Side-chain swaps in a minibinder against a bacterial FeS cluster biogenesis domain-containing protein

Target sequence: MIQVTPAATREVFRLKSKQKSANALFRVRVQPGGCCGLYYQMTFDQALQPDDVVYKCGEIQVVIDTQSLSQLEGLTLDYSEDLMGGGFRFNNPNAAQTCGCSHSFVARV

Starting binder sequence: HHHKLSKKEKYKLLLKIFKFIQKYLKRRLKQVKKDIKKLGPKHIALNTEKRNLKRRHRESKIMYRITKILLAKQ

Backbone model:
């Protein structure tokens, strides 16, 4: 189960409204890289892949590819800003360690 | 213990705070730009952070200038 807070939902819809296609699909995936070995990637895609899983998180649908599914189980996607910047926050029970920006993590074994 | 700062002392403290914030945001912005170069120009989360860092940096510079003007009037 993946959760998306109201704040993150509003920001994703704001970004989606800037896409050329009204049917753009919001995808979250995990990829190798970043300071901690894994990082989160968010994209707006045009089509589902055969193996995709779609979660309905309130008013937003989140597309997850099969390869990312286990690493994203229980994720809460949030959004916040303050005087020191801000952006999307990834609260992931599957992360053993998270880098300072929260966009990279080390997986639990 | 309570310490009451004069208005002049409060403005001087605010100048130090906003200068610290400017330096932090500038350093973070340089790092985020490097990360975008590494991970790609369409990384939504990094571009969102970059946009917010740029905005907060501009705001901290403005607040510094306003605080200097207010201090000069003391």

All structures and binding changes described here were computed by a prediction model, and none was measured in the laboratory.

The first mutant combined Arg28Leu, Ile44Met and Thr48Arg. Binder Arg28 had grazed target Cys101, while in the second helix Ile44 lay against target Met42, Thr43 and Phe44, and Thr48 against target Tyr79 and Phe88. Predicted binding was severely impaired. The mutant could not be placed reliably, but a long, charged arginine plausibly fitted poorly against the aromatic rings.

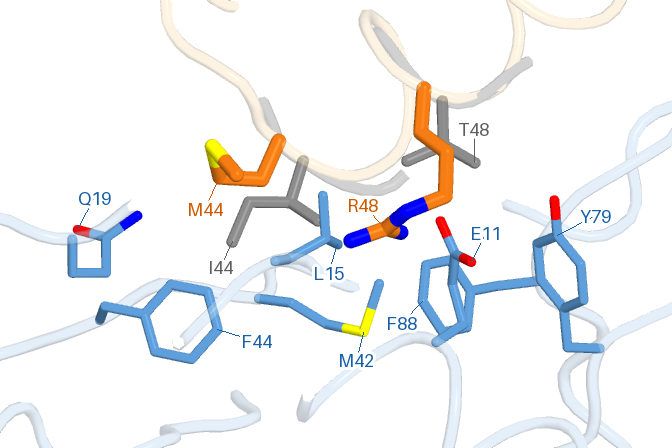
Ile44Met and Thr48Arg laid onto the earlier pose near target Met42, Phe44, Tyr79 and Phe88, with old side chains gray, new ones orange and target residues blue. Only one of the repeated predictions is pictured each time, with dashes for its possible hydrogen bonds; some don't hold up in repeat predictions, and the text doesn't count them.

Ala45Arg and Arg55Asn came next, both in the second helix. Ala45 had rested on target Phe90 and His103, and Arg55 had formed a salt bridge with target Glu81. The model placed this mutant far below the starting design. No dependable complex emerged; crowding at the site of the small alanine was one possible cause.

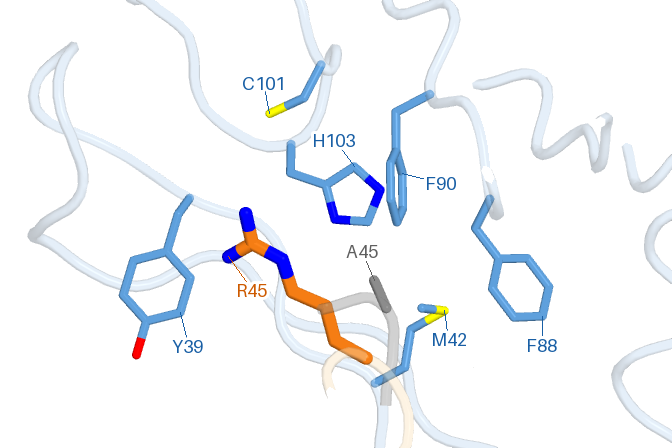
Ala45Arg with target Phe88, Phe90 and His103.

Leu29Ser and Leu39Val altered the first helix, where Leu29 had no lasting target contact and Leu39 leaned on target Tyr39. For this variant, the predicted strength of binding grew, and it became the best design so far. Val39 still met the tyrosine and Ser29 stayed clear of the target, so the contacts did not explain the gain.

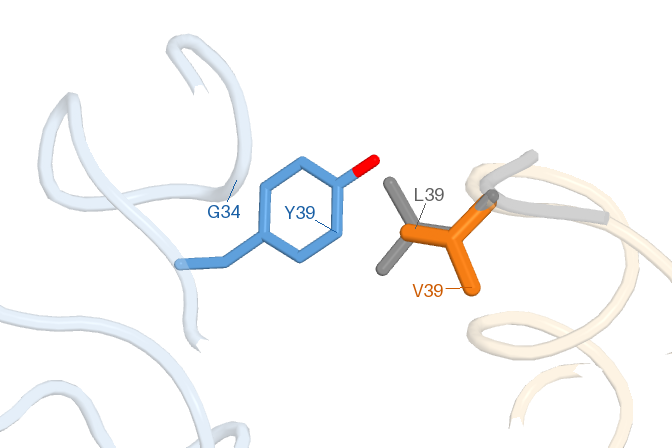
Leu39Val with target Gly34 and Tyr39.

The next mutant carried Ile21Val and Val39Gln. In the first helix, Ile21 had touched target Leu83 and Met84, and Val39 target Tyr39. Compared with the best design so far, it showed a loss of predicted affinity and was dropped. Gln39 kept the tyrosine contact, whereas Val21 reached only Met84. Thinner packing may have mattered, although new contacts appeared elsewhere.

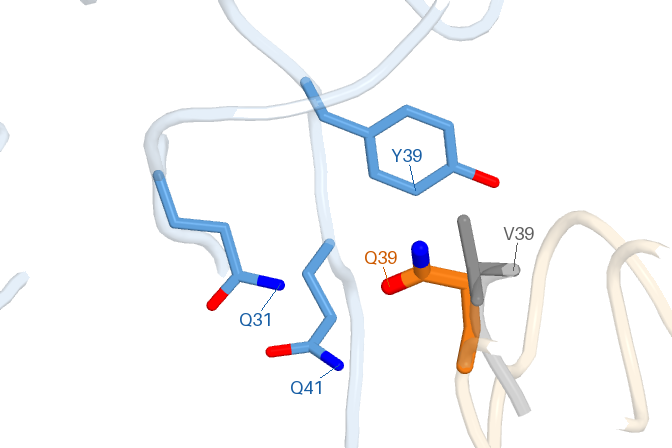
Val39Gln with target Gln31, Tyr39 and Gln41.

Phe20His, His43Asn and Thr48Val were then combined. Phe20 had brushed target Met84, His43 in the binder's loop had touched target Tyr39 and hydrogen-bonded to the backbone of target Tyr40, and Thr48 had met target Tyr79 and Phe88. The modelled complex was likely tighter, and all three swaps were carried forward. His20 made no persistent contact, Asn43 added a hydrogen bond to target Gln41, and Val48 extended to target Leu15. Binder Ile44 also gained a backbone hydrogen bond with target Met42. A closer fit along this target strand may have helped, but no swap could be credited alone.

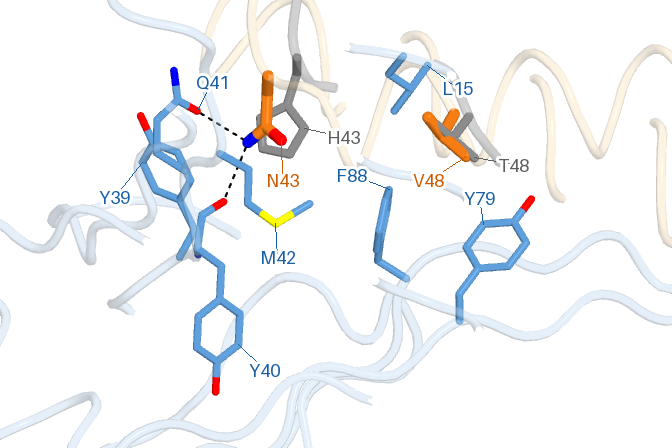
Thr48Val and His43Asn with target Leu15, Tyr40, Gln41, Tyr79 and Phe88.

Asn52Asp and Leu53Ile changed neighbors in the second helix. Asn52 had hydrogen-bonded to target Tyr79 and the backbone of target Gly86 while lying beside target Glu81; Leu53 had only skimmed target Met84 and Gly85. The model estimated that the pair greatly diminished binding, and it found no trustworthy arrangement. Aspartate lacks the amide hydrogen donor and would bring a negative charge next to Glu81, which probably contributed.

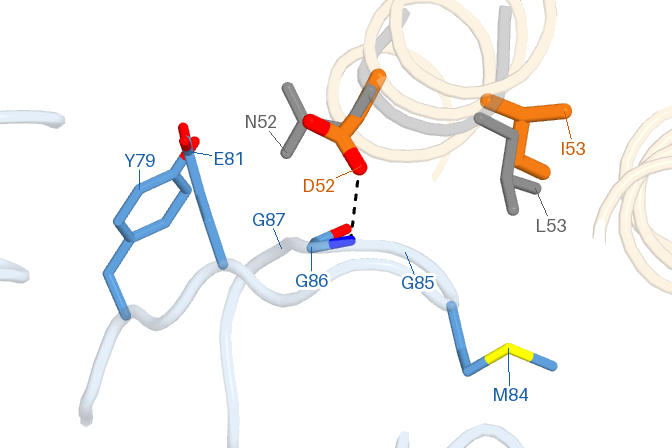
Asn52Asp and Leu53Ile with target Tyr79, Glu81, Met84, Gly85 and Gly86.

Val48Thr was paired with Arg56Gln. Val48 had contacted target Leu15, Tyr79 and Phe88, and Arg56, further along the helix, had bridged to target Glu81 and touched target Asp82 and Leu83. Predicted binding was preserved, and the swaps were not adopted. Thr48 lost Leu15 but kept both rings, while Gln56 stayed against the target loop without a salt bridge. Neither lost contact appeared essential.

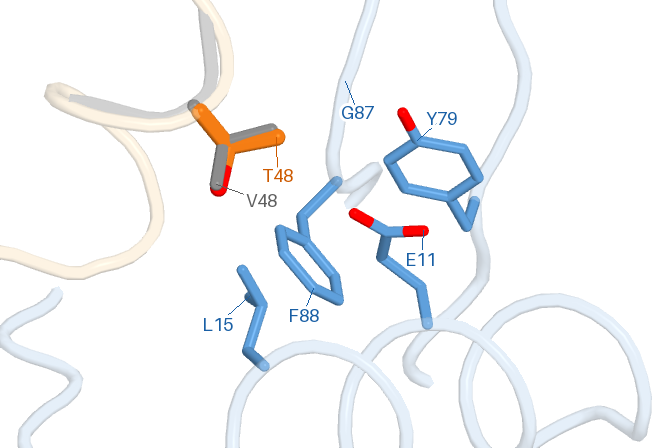
Val48Thr with target Leu15, Tyr79 and Phe88.

Ile21Val, Leu25Gln and Asn43His followed. Ile21 and Leu25 had both rested on target Met84, and Asn43 had hydrogen-bonded to target Tyr40 and Gln41. The prediction put this mutant level with the best design so far, which was retained. Val21 and Gln25 still covered Met84, Gln25 bonded to the backbone of target Leu83, and His43 exchanged Gln41 for target Tyr39. These sites seemed tolerant, though gains and losses may have cancelled.

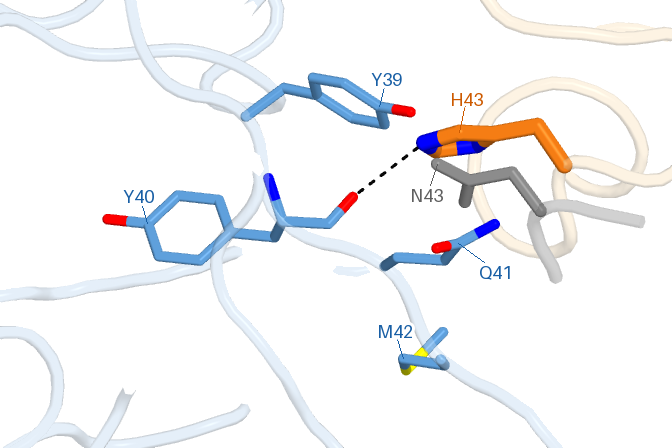
Asn43His with target Tyr39, Tyr40 and Gln41.

Asn52Ser and Arg55Lys replaced the asparagine bonded to target Tyr79 and Gly86 and an arginine paired with target Glu81. The computed strength of binding shrank, and the mutant was set aside. Ser52 bonded to Glu81 and Gly86 but no longer to Tyr79, and Lys55 made no stable contact. Binder Arg51 also lost its links to target Glu11, Tyr79 and Glu81, suggesting that these polar contacts depended on one another.

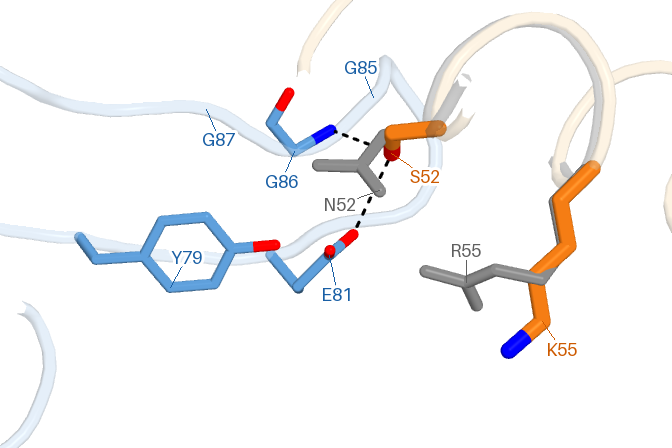
Asn52Ser and Arg55Lys with target Tyr79, Glu81 and Gly86.

Val48Leu and Arg56Tyr changed the valine lying against target Leu15, Tyr79 and Phe88 and the arginine spanning target Glu81 to Leu83. Relative to the best design so far, this binder showed a large loss of predicted affinity. Leu48 touched target Glu11 in place of Leu15, Tyr56 replaced the salt bridge with a hydrogen bond, and binder Arg51 parted from Glu11 and Tyr79. Like arginine earlier, leucine may have been too long for position 48, although the tyrosine could have shared responsibility.

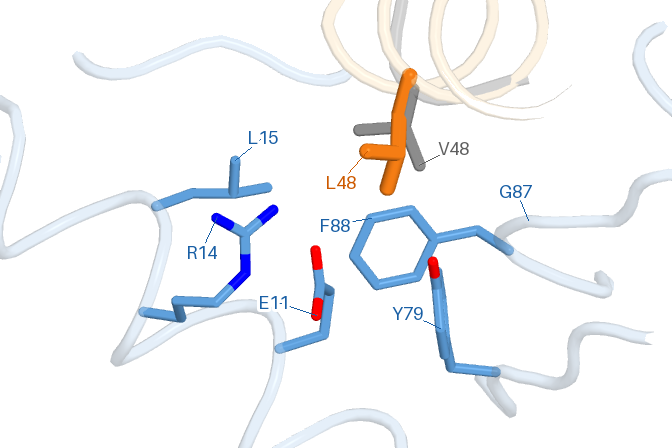
Val48Leu with target Glu11, Leu15, Tyr79 and Phe88.

The same two positions, with the same prior contacts, then received Val48Thr and Arg56Lys. The modelled complex was likely no different in strength, so the best design so far stood. Thr48 kept target Tyr79 and Phe88, and Lys56 held only the salt bridge to target Glu81. Threonine shares valine's small, branched shape, which may be why it was tolerated again.

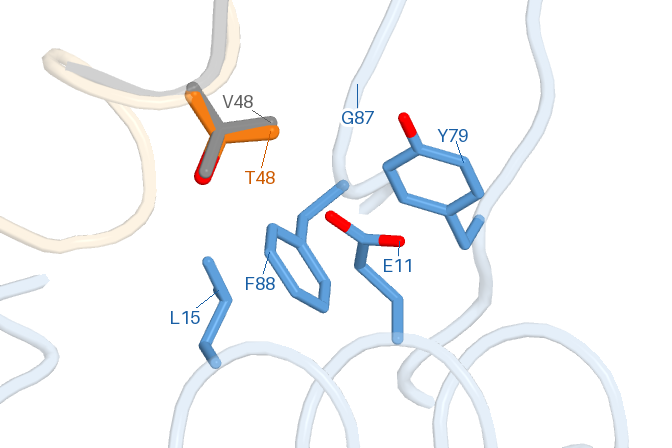
Val48Thr with target Leu15, Tyr79 and Phe88.

Leu25Thr and Val39Gln altered first-helix residues that had touched target Met84 and Tyr39, respectively. The model estimated that they boosted binding, and this became the best design so far. Both contacts survived, the backbone of Gln39 bonded to target Gln41, and binder Asn43 shifted a hydrogen bond from Gln41 to the backbone of target Met42. Better seating along the strand was a plausible reason, but Val39Gln had also appeared in a weaker mutant, so its effect may have depended on the surrounding sequence.

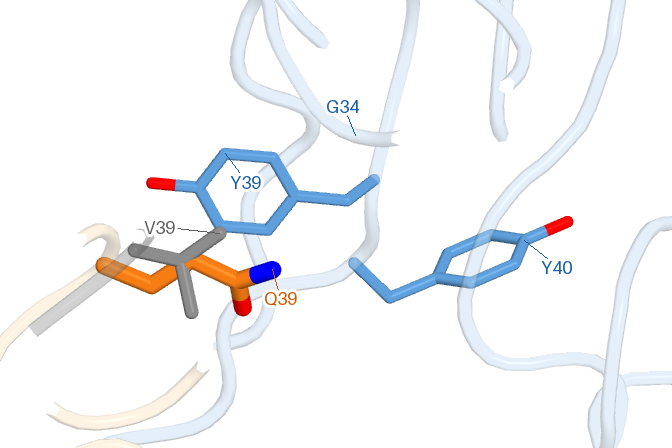
Val39Gln with target Gly34, Tyr39 and Tyr40.

Asn43Tyr was next combined with Arg51Pro. Asn43 had bonded to the backbone of target Tyr40 and Met42, and Arg51 had linked target Glu11, Tyr79 and Glu81. Binding was predicted to be heavily impaired. Tyr43 lay against target Tyr39 and Gln41 without the backbone bonds, and Pro51 made no lasting contact. Proline probably also distorted the second helix.

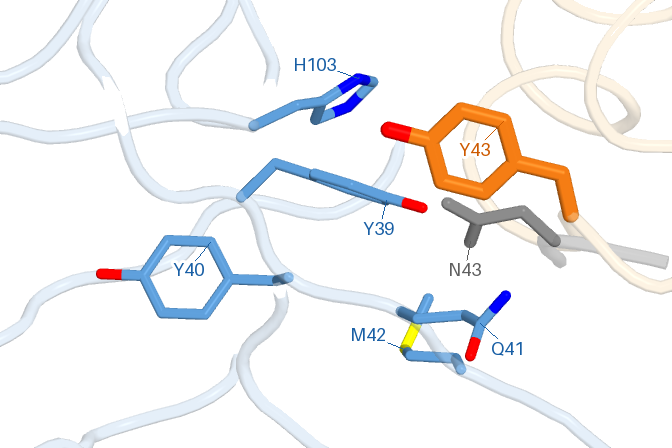
Asn43Tyr with target Tyr39, Tyr40, Gln41 and Met42.

Leu46Met and Arg55Asn replaced a second-helix leucine that just reached target His103 and an arginine bridged to target Glu81. The model ranked the mutant alongside the best design so far, and it was not kept. Met46 settled against His103, while Asn55 lost contact. The bridge thus seemed dispensable, pointing to Ala45Arg as the likelier cause of the second mutant's decline.

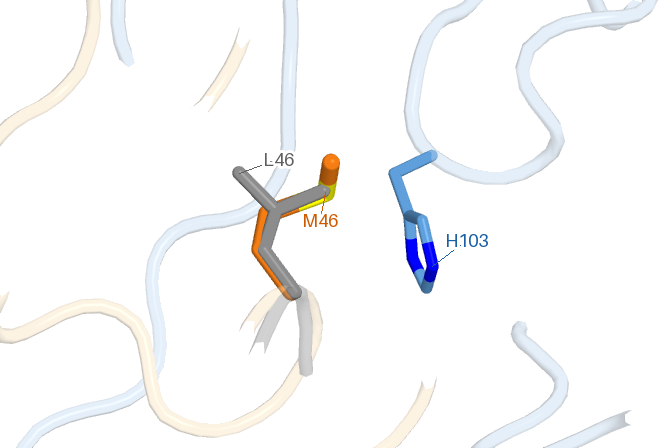
Leu46Met with target His103.

Lys42Arg and Arg51Lys exchanged basic residues. Lys42, in the loop, had grazed target Met42 and Thr43, and Arg51 had engaged target Glu11, Tyr79 and Glu81. The predicted strength of binding persisted, and neither swap was adopted. Arg42 gained a salt bridge to target Asp45 and a bond to the backbone of target Phe44. These may have offset the losses at Lys51, which was left near the like charges of target Arg14 and Lys18.

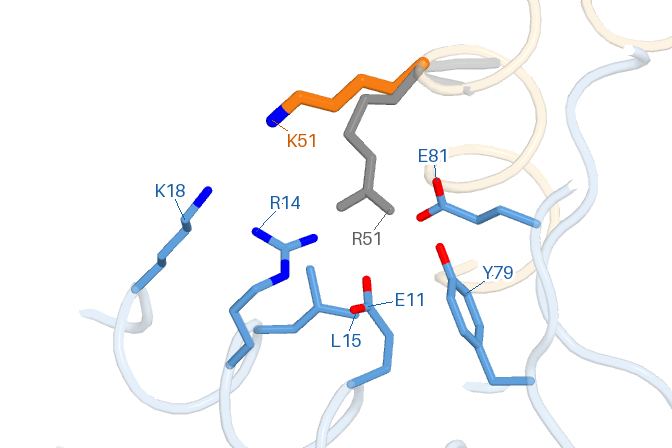
Arg51Lys with target Glu11, Arg14, Lys18, Tyr79 and Glu81.

Tyr24Ile, Asn43Tyr and Ala45His changed residues that had met target Met84, the backbone of target Tyr40 and Met42, and target Phe90, respectively. Against the best design so far, the binder showed a loss of expected affinity. Ile24 kept Met84, and His45 touched much more of the target, including Phe88 and His103. However, Tyr43 again lacked the backbone bonds, and binder Ile44 left Phe88. The larger side chains may have disturbed a close fit despite their added contacts.

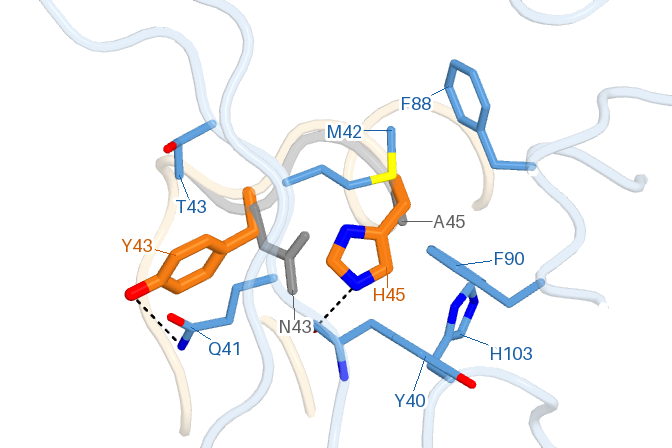
Ala45His and Asn43Tyr with target Tyr40, Gln41, Met42, Phe88, Phe90 and His103.

Asn52Lys and Arg56Lys replaced residues that had bonded to target Tyr79 and Gly86, and to target Glu81 and Asp82, respectively. The predicted complex was likely far looser. Lys52 took over the salt bridge to Glu81 from position 56 but lost the Gly86 backbone bond, and binder Val48 separated from target Leu15 and Tyr79. Since Arg56Lys had been tolerated earlier, the long lysine at 52 was the more probable cause.

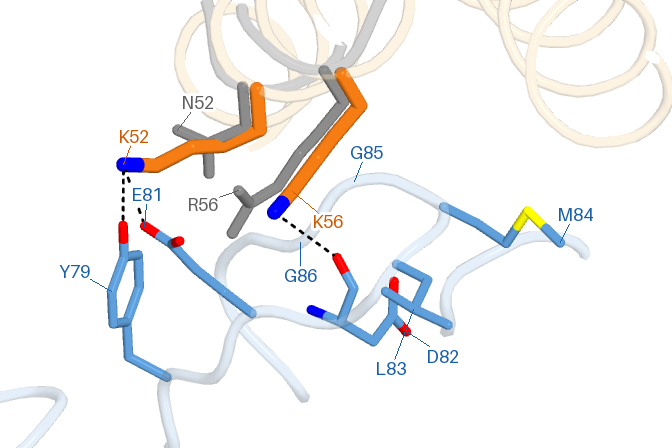
Asn52Lys and Arg56Lys with target Tyr79, Glu81, Asp82 and Gly86.

Tyr24Trp, Arg51Leu and Arg56Met altered the tyrosine on target Met84 and two arginines bridged to target Glu81. The model estimated that they diminished binding. Trp24 stayed on Met84, Leu51 made no steady contact, and Met56 lay against target Leu83 and Gly85. Removing both positive charges probably suited this acidic patch poorly.

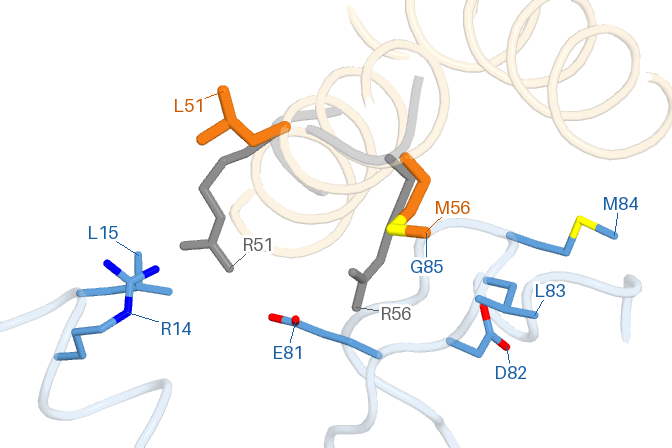
Arg56Met and Arg51Leu with target Glu81, Asp82, Leu83 and Gly85.

The best design overall carried Phe20His, Leu25Thr, Leu29Ser, Leu39Gln, His43Asn and Thr48Val. It was predicted to bind far better than the starting design, with a confidently modelled interface.

Final binder sequence: HHHKLSKKEKYKLLLKIFKHIQKYTKRRSKQVKKDIKKQGPKNIALNVEKRNLKRRHRESKIMYRITKILLAKQ

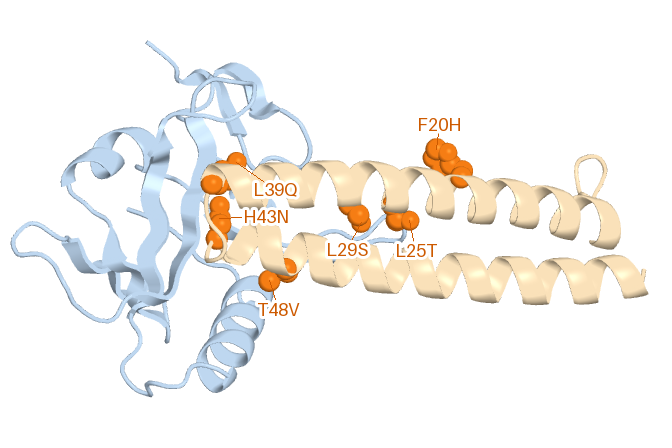
The final complex, with the target pale blue, the binder pale orange and side chains that differ from the start as orange spheres.

The predictions favored a binder whose second helix sat close to the target's aromatic residues, with isoleucine at 44, alanine at 45 and a small, branched valine or threonine at 48. Asparagine was preferred at 52, bonding to target Tyr79 and Gly86, and asparagine or histidine at 43 supplied hydrogen bonding to the target backbone. Arginines at 51, 55 and 56 complemented target Glu81, though each could be replaced in some combination. Positions 21, 24 and 25 covered target Met84, with some latitude at 21 and 25. Although the swaps were never tested singly, the predictions argued against longer or bulkier side chains at 45 and 48, tyrosine at 43, aspartate, serine or lysine at 52, proline at 51, and removing the charges at 51 and 56 together.